Side-chain changes in a minibinder and their predicted effects on binding

The target was a carboxypeptidase regulatory-like domain-containing protein from Betaproteobacteria.

Target sequence: MMKFPHRALPILIMILAFSPGLHAEEEPDSYEQEACTAEESRLPEEVYSSEGAEVVFVSGGIGYCESQAMQNASKEYPLELVFVQKTISHESYLAEIPVKITDAKGNLVLDTVTKGPYLLAKIPAGRYTVTANLYDEVKTHHLTIAKKHQRLVFVWVADY

Starting binder sequence: MSPEEEEKRLFKDFLELFFEVLAQEFPDVPKEENPDEEQIRGLFERWKEVYEAGKSEDEQYDFLKEATGEVLREKAAQ

Predicted complex (target, then binder):
């Protein structure tokens, strides 16, 4: 029969919600990842387009946590735009990209300047033309919004 | 423009299209399995033939999608 040899500290359980601060699997190469807090993982606020009555969008993704948040949320939006500059040695994110979207009738439905490498949009089904401008290098993509998530990637190559 | 400068501009235009194809059509390929420099240069020479034949931008895109897919499948089989 054993006595209870306890030095128990009954209270230490305070741990608590030590939520498993999980690190994101999408961290780029070779660095130790720390978990993103809820604050760091918040999307930028959605904006109503002043051009298109039914268009709502969010742009961002500067920094690891906001980038992860944008990527995780992308499937909730019919349209995802990604803006990348490549050099010989690596990729860089782009921000401050003027973007315009026109519908099949030629009406402007979005006219904005990006706030990071991602732009996610809720936009009605239809055909659209998207233009993006980096230092007078204008790129144009045509797309159709229907049931599937659409992802368009704009790539500029610098200093080749 | 000199021939050398034109070749550099063509290669820049090609790379932009190639990276867009790679990102849009092959997003799940691990980065270490992407075409290497020699393979990319080979794709450039084939693309130049399509470009010089006056094919549309859509036709050039479709060509690179198919040709890049061939390269990736061959690389995966090694």
């Amino acid at each position: 029969m054993m006595k209870f040899p306890h030095r128990a500290l009954p209270i230490l359980i305070m741990i608590l919600a030590f939520s498993p601060g999980l690190h994101a699997e999408e961290e780029p190469d070779s660095y130790e990842q720390e978990a993103c807090t809820a604050e760091e993982s918040r999307l930028p606020e959605e904006v109503y387009s002043s051009e298109g009555a039914e268009v709502v969008f969010v742009s961002g993704g500067i920094g690891y946590c906001e980038s992860q948040a944008m990527q995780n949320a992308s499937k909730e939006y019919p349209l995802e735009l990604v803006f990348v500059q490549k050099t010989i040695s690596h990729e860089s994110y782009l921000a401050e990209i003027p973007v315009k979207i026109t519908d099949a009738k030629g009406n402007l439905v979005l006219d904005t300047v990006t706030k990071g490498p991602y732009l996610l949009a809720k936009i009605p089904a239809g055909r659209y033309t998207v233009t993006a401008n980096l230092y007078d290098e204008v790129k144009t993509h045509h797309l159709t919004i229907a049931k599937k998530h659409q992802r368009l990637v704009f790539v500029w190559v610098a200093d080749y | 423009m000199s021939p050398e400068e034109e070749e550099k501009r063509l290669f820049k235009d090609f790379l932009e299209l190639f990276f867009e194809v790679l990102a849009q059509e092959f997003p799940d390929v691990p980065k270490e399995e992407n075409p290497d420099e020699e393979q990319i240069r080979g794709l450039f020479e084939r693309w130049k033939e399509v470009y010089e034949a006056g094919k549309s931008e859509d036709e050039q895109y479709d060509f690179l999608k198919e040709a890049t897919g061939e390269v990736l499948r061959e690389k995966a089989a090694q």

Every structure and effect described here was computed by a predictive model, not measured.

The first round made the change A23V in the starting design, which served as the reference until bettered. Ala23, on the binder's first helix, lay against target Val153 and hydrogen-bonded through its backbone to target Arg151. The predicted outlook for binding was negative. Valine still met Val153, but the binder shifted, losing the Arg151 bond and two polar links made by its Glu20, which suggested little room for a branched side chain.

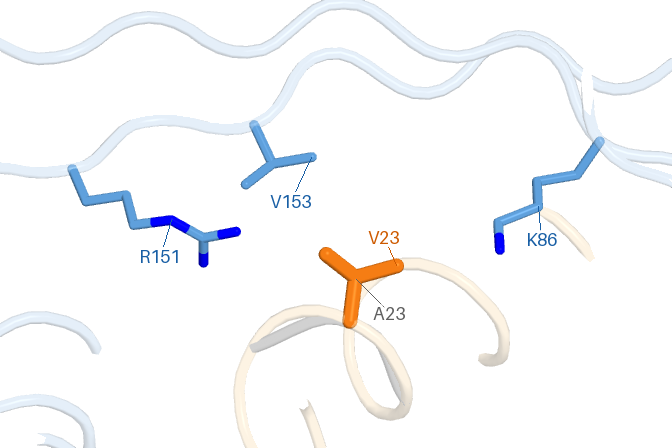
A23V beside target Lys86, Arg151 and Val153, with the old side chain in gray, the new one in orange and target residues in blue. Each close-up shows one of several predicted models, with close polar atoms joined by dashes; the text counts only contacts that most of the models share.

The second round introduced Q24M. Binder Gln24, next along the helix, rested on target Leu152 and Val153 and hydrogen-bonded to the Val153 backbone. With this change, predicted binding improved, and the variant became the reference. Methionine gave up the hydrogen bond but touched both residues, and in the adjusted pose binder Glu16 settled against target Lys139. A flexible, nonpolar side chain probably suited these two hydrophobic neighbours better than an amide.

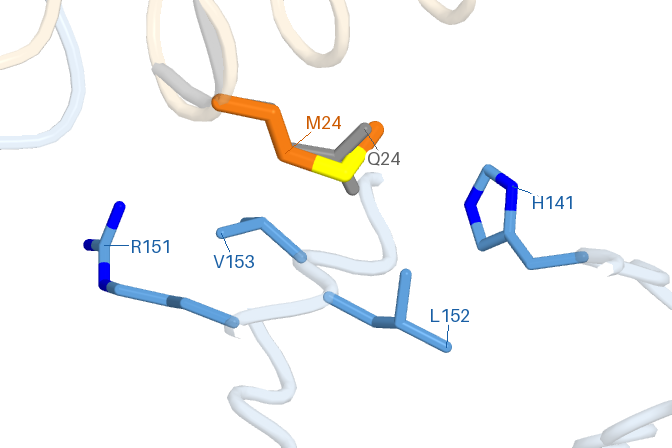
Q24M with target His141, Arg151, Leu152 and Val153.

Round three tried M24V, replacing the methionine that lay across target Leu152 and Val153. The variant was predicted to be a far weaker binder than the reference. Valine reached only Val153, and as the pose moved, binder Glu20 lost its links to target Lys139, Phe154 and the Val155 backbone. Hydrophobicity without length was apparently not enough.

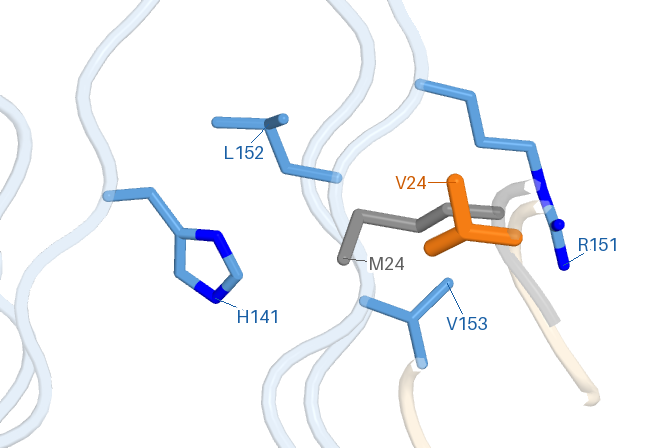
M24V with target His141, Arg151, Leu152 and Val153.

Round four made E16L in the first helix. Binder Glu16 formed a salt bridge with target Lys139, hydrogen-bonded to the Val157 backbone and leaned on Trp156 and Val157, although it sat near the like charge of target Glu137. According to the model, the change probably impaired recognition severely. No reliable pose emerged. Leucine could make neither polar bond, a loss that presumably outweighed any relief from repulsion.

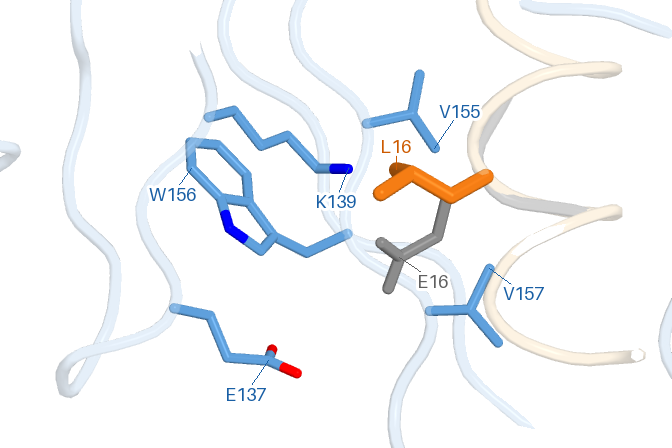
E16L laid onto the earlier pose, with target Glu137, Lys139, Trp156 and Val157.

In round five, N34I altered a binder loop residue that had no stable contact with the target. The computed outlook for binding was neutral, and the change was not kept. Although the pose shifted, isoleucine found no lasting partner either, as would be expected outside the interface.

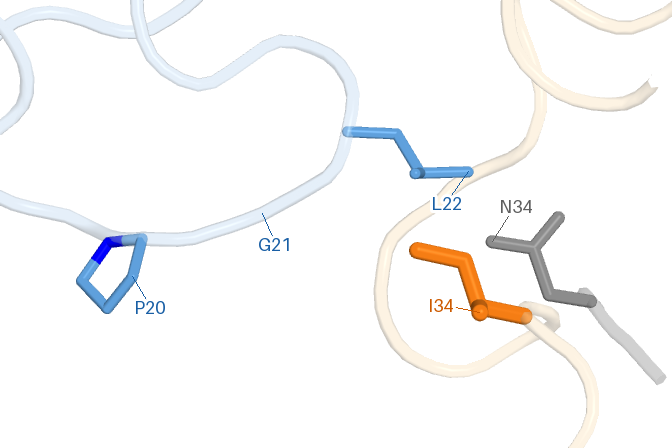
N34I with target Pro20, Gly21 and Leu22.

Round six tested K12A. Lys12, on the binder's first helix, formed a salt bridge with target Glu137 and touched Val157. Predicted binding was essentially unaffected, and the reference retained its lysine. Alanine only grazed Val157 in a shifted pose, so the salt bridge seemed to contribute little, as is common for ion pairs exposed to water.

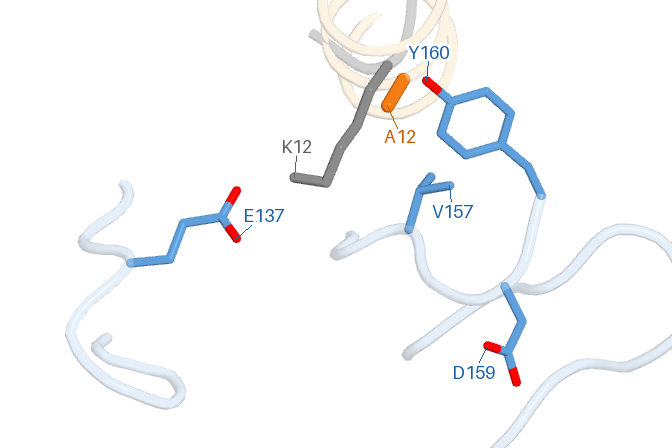
K12A with target Glu137, Val157, Asp159 and Tyr160.

Round seven introduced E20Q, one helical turn beyond Glu16. Binder Glu20 paired with the charge of target Lys139, hydrogen-bonded to His141 and the Val155 backbone, and lay against Phe154 and Val155. The variant was modelled as a weaker binder than the reference. Glutamine traded these contacts for a hydrogen bond to the backbone of target Val153. The displaced binder brought its Phe11 and Leu15 against target Ile88, but this apparently did not make up for the lost carboxylate.

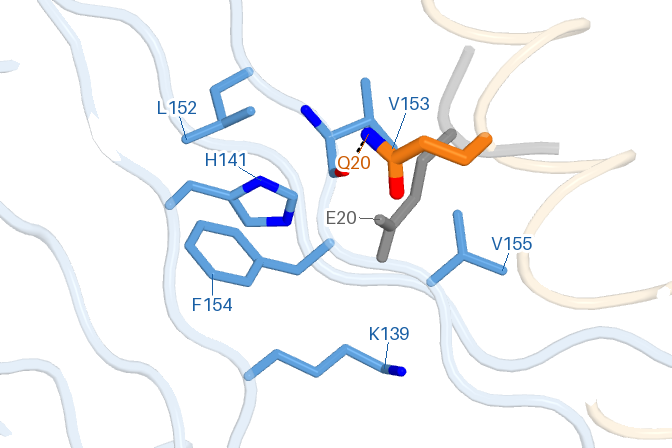
E20Q with target Lys139, His141, Val153, Phe154 and Val155.

Round eight made F19P. Phe19, in the binder's first helix, contacted target Ile15, Lys86, Val155 and Val157. The model indicated that recognition was probably much impaired. The binder could not be placed with confidence. Proline removed the aromatic ring and also lacks the backbone amide hydrogen that a helix needs, and either defect could have been responsible.

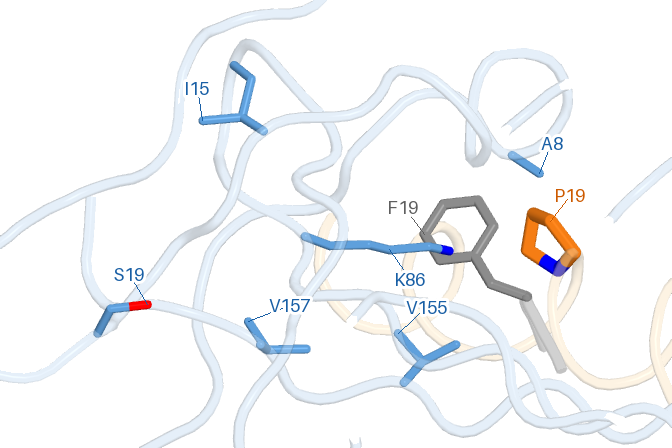
F19P with target Ile15, Lys86, Val155 and Val157.

In round nine, A23P replaced the binder alanine that touched target Val153 and bonded to Arg151. The predicted outlook for binding was strongly negative. Both contacts survived in a shifted pose, so they did not explain the result. Strain from a proline in the helix was a plausible cause.

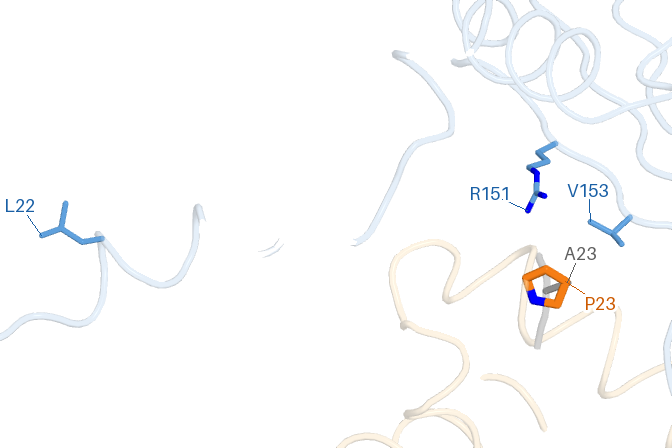
A23P with target Leu22, Arg151 and Val153.

Round ten tried E16T at the binder glutamate that linked target Lys139 and the Val157 backbone. Here, modelled binding suffered greatly. Threonine only brushed target Lys139, Val155 and Val157. The binder moved, gaining contacts through its Phe11 and Leu15 while its Glu20 lost the salt bridge and backbone bond. A short, neutral side chain seemed unable to hold the helix in position.

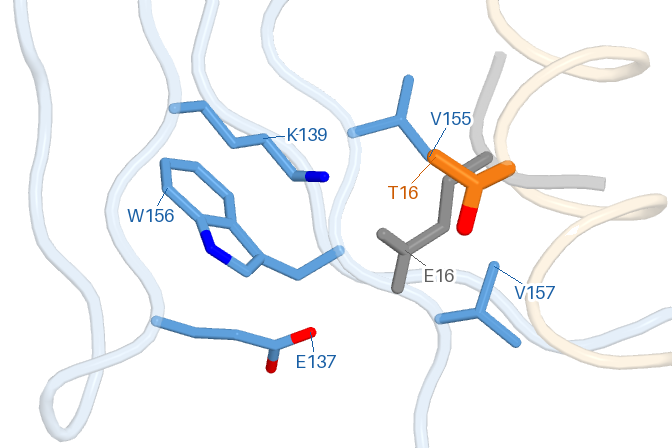
E16T with target Glu137, Lys139, Val155 and Val157.

Round eleven introduced F19H, exchanging the binder ring that met target Ile15, Lys86, Val155 and Val157. This variant was predicted to bind more strongly than the reference and took its place, carrying both Q24M and F19H. Histidine kept only the Lys86 and Val155 contacts, but the pose adjusted so that binder Leu15 rested on target Val157 and Tyr160. A smaller, more polar ring may have been a better neighbour for the lysine while letting the helix settle.

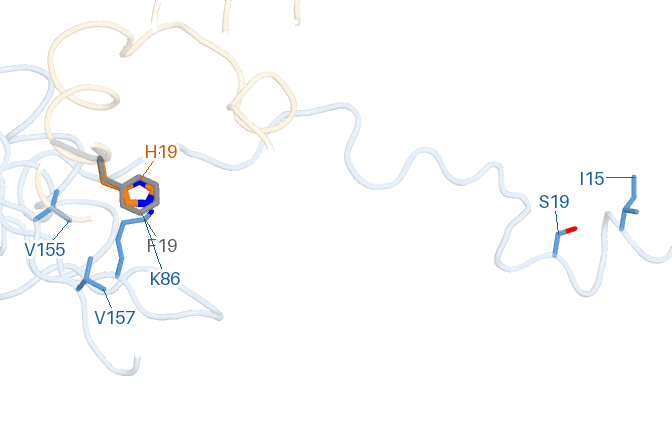
F19H with target Ile15, Lys86, Val155 and Val157.

Round twelve made M24Q, restoring the binder's original residue where methionine touched target Leu152 and Val153. By the model's account, this probably weakened recognition a great deal. Glutamine regained its bond to the Val153 backbone but did not engage Leu152, and binder Leu15 parted from target Tyr160. As in round two, nonpolar packing appeared to be worth more here than the hydrogen bond.

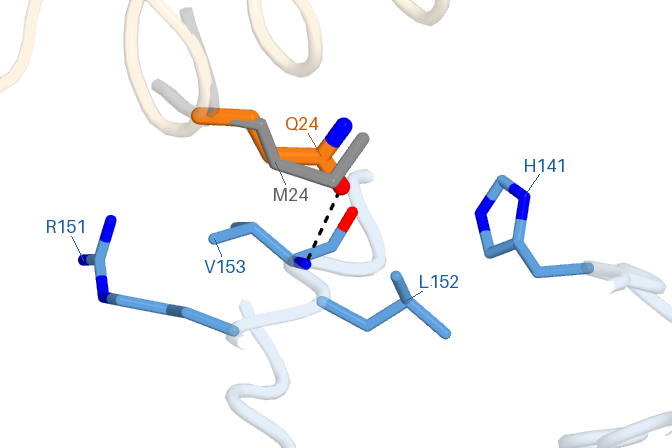
M24Q with target His141, Arg151, Leu152 and Val153.

Round thirteen tested A23D, placing a charge where the binder's alanine adjoined target Arg151 and Val153. The computed outlook for binding was very unfavourable. Aspartate preserved both contacts and added a salt bridge to target Lys86, so the contacts alone gave no explanation. The cost of stripping water from a carboxylate beside a valine may have exceeded what the ion pair returned.

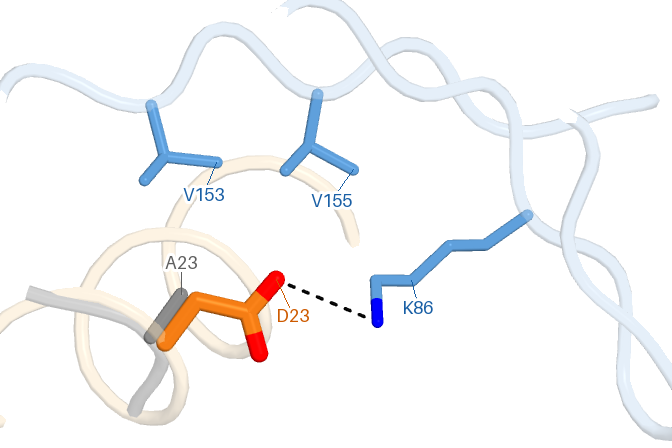
A23D with target Lys86, Val153 and Val155.

In round fourteen, E16Y put an aromatic ring in place of the binder glutamate that engaged target Lys139, Trp156 and Val157. Predicted binding fell sharply. The model found no dependable pose, probably because tyrosine offered no charge to Lys139 and was too bulky to reproduce the backbone bond.

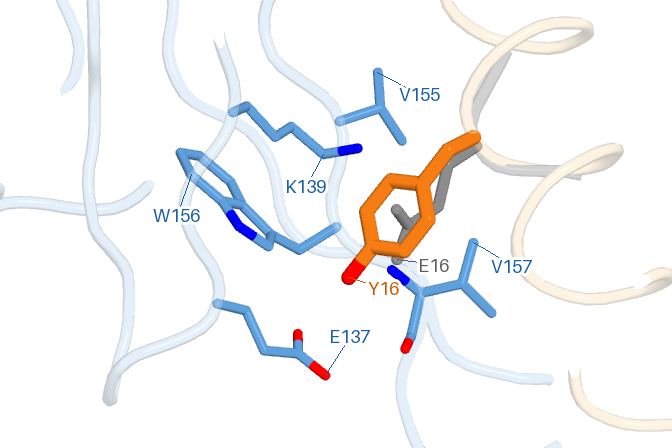
E16Y laid onto the earlier pose, with target Glu137, Lys139, Trp156 and Val157.

Round fifteen made L15W in the first helix, where binder Leu15 now lay on target Val157 and Tyr160. The variant was expected to be a much weaker binder than the reference. Tryptophan stayed on Val157 but lost Tyr160, suggesting that its large, rigid ring fitted this surface less well than leucine.

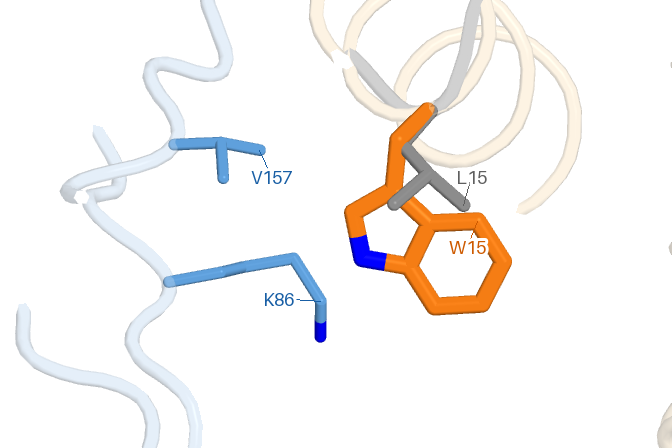
L15W with target Lys86 and Val157.

Round sixteen introduced A23N at the binder alanine beside target Val153 and Arg151. In the model, recognition was probably heavily impaired. Asparagine made the same contacts as alanine, leaving the cause unclear. Since it was neutral, charge alone was unlikely to explain the aspartate result, and the position more probably disfavoured added bulk, especially polar bulk.

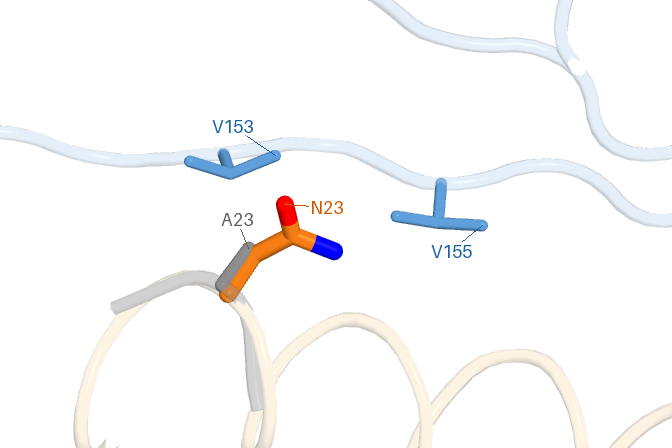
A23N with target Val153 and Val155.

Round seventeen tried E16A, shortening the binder side chain that bonded to target Lys139 and the Val157 backbone. The predicted outlook for binding was negative, though less so than for the earlier changes at this position. Alanine scarcely reached target Lys139, Val155 and Val157, and a shift separated binder Lys12 from target Glu137 and binder Leu15 from target Tyr160. Its small size and preference for helices may have softened the loss of the carboxylate.

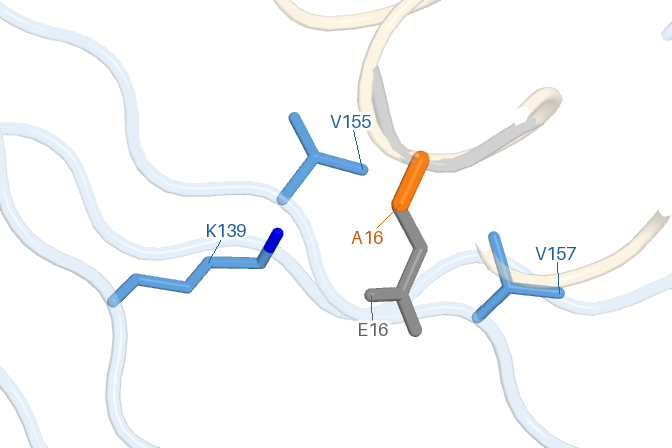
E16A with target Lys139, Val155 and Val157.

Round eighteen made E16M, substituting a long, uncharged chain for the binder glutamate that ran along target Lys139, Trp156 and Val157. Computed binding suffered badly. No trustworthy pose was obtained, which implied that reach and flexibility could not stand in for the polar bonds.

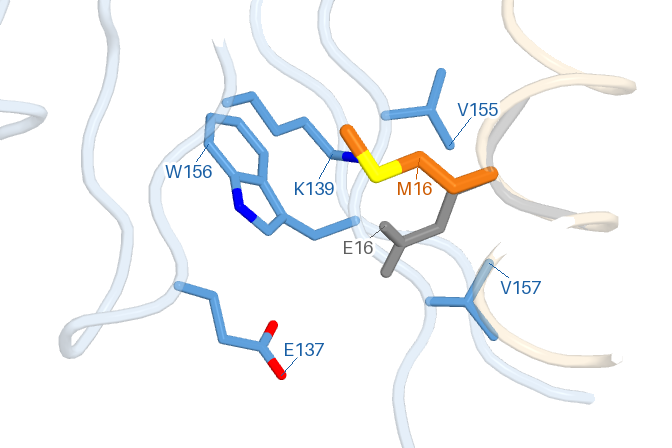
E16M laid onto the earlier pose, with target Glu137, Lys139, Trp156 and Val157.

In round nineteen, E16R reversed the charge of the binder residue that paired with target Lys139 and sat near target Glu137. The variant was predicted to bind far more weakly than the reference. It had no well-defined pose. Arginine might in principle have paired with Glu137, but repulsion from Lys139 and loss of the backbone bond probably mattered more.

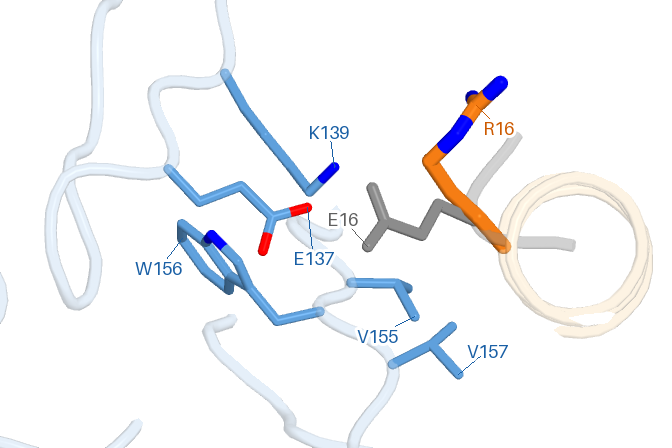
E16R with target Glu137, Lys139, Trp156 and Val157.

The best design overall carried Q24M and F19H. Its interface was modelled with confidence, and its predicted binding was far better than that of the starting design.

Final binder sequence: MSPEEEEKRLFKDFLELFHEVLAMEFPDVPKEENPDEEQIRGLFERWKEVYEAGKSEDEQYDFLKEATGEVLREKAAQ

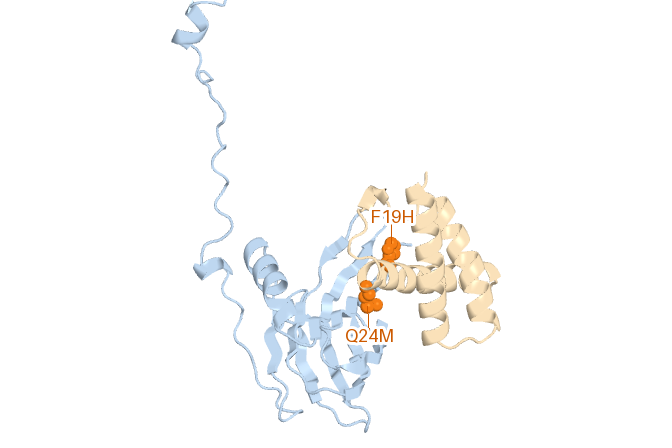
The final complex, with the target in pale blue, the binder in pale orange and the side chains changed by Q24M and F19H as orange spheres.

Taken together, the predictions favoured a helix laid along the target strand from Arg151 to Val157 and anchored by binder Glu16 and Glu20, each of which paired with target Lys139 and hydrogen-bonded to the strand's backbone. Around these they favoured a long nonpolar methionine at binder position 24 against target Leu152 and Val153, histidine over phenylalanine at 19 beside target Lys86 and Val155, leucine over tryptophan at 15, and a small alanine at 23. Binder Lys12 and the loop residue Asn34 each tolerated the one substitution tried. The changes to avoid, on this computed evidence, were replacing either glutamate, putting proline into the helix, enlarging position 23 even to gain a salt bridge, and placing a short or polar side chain at 24.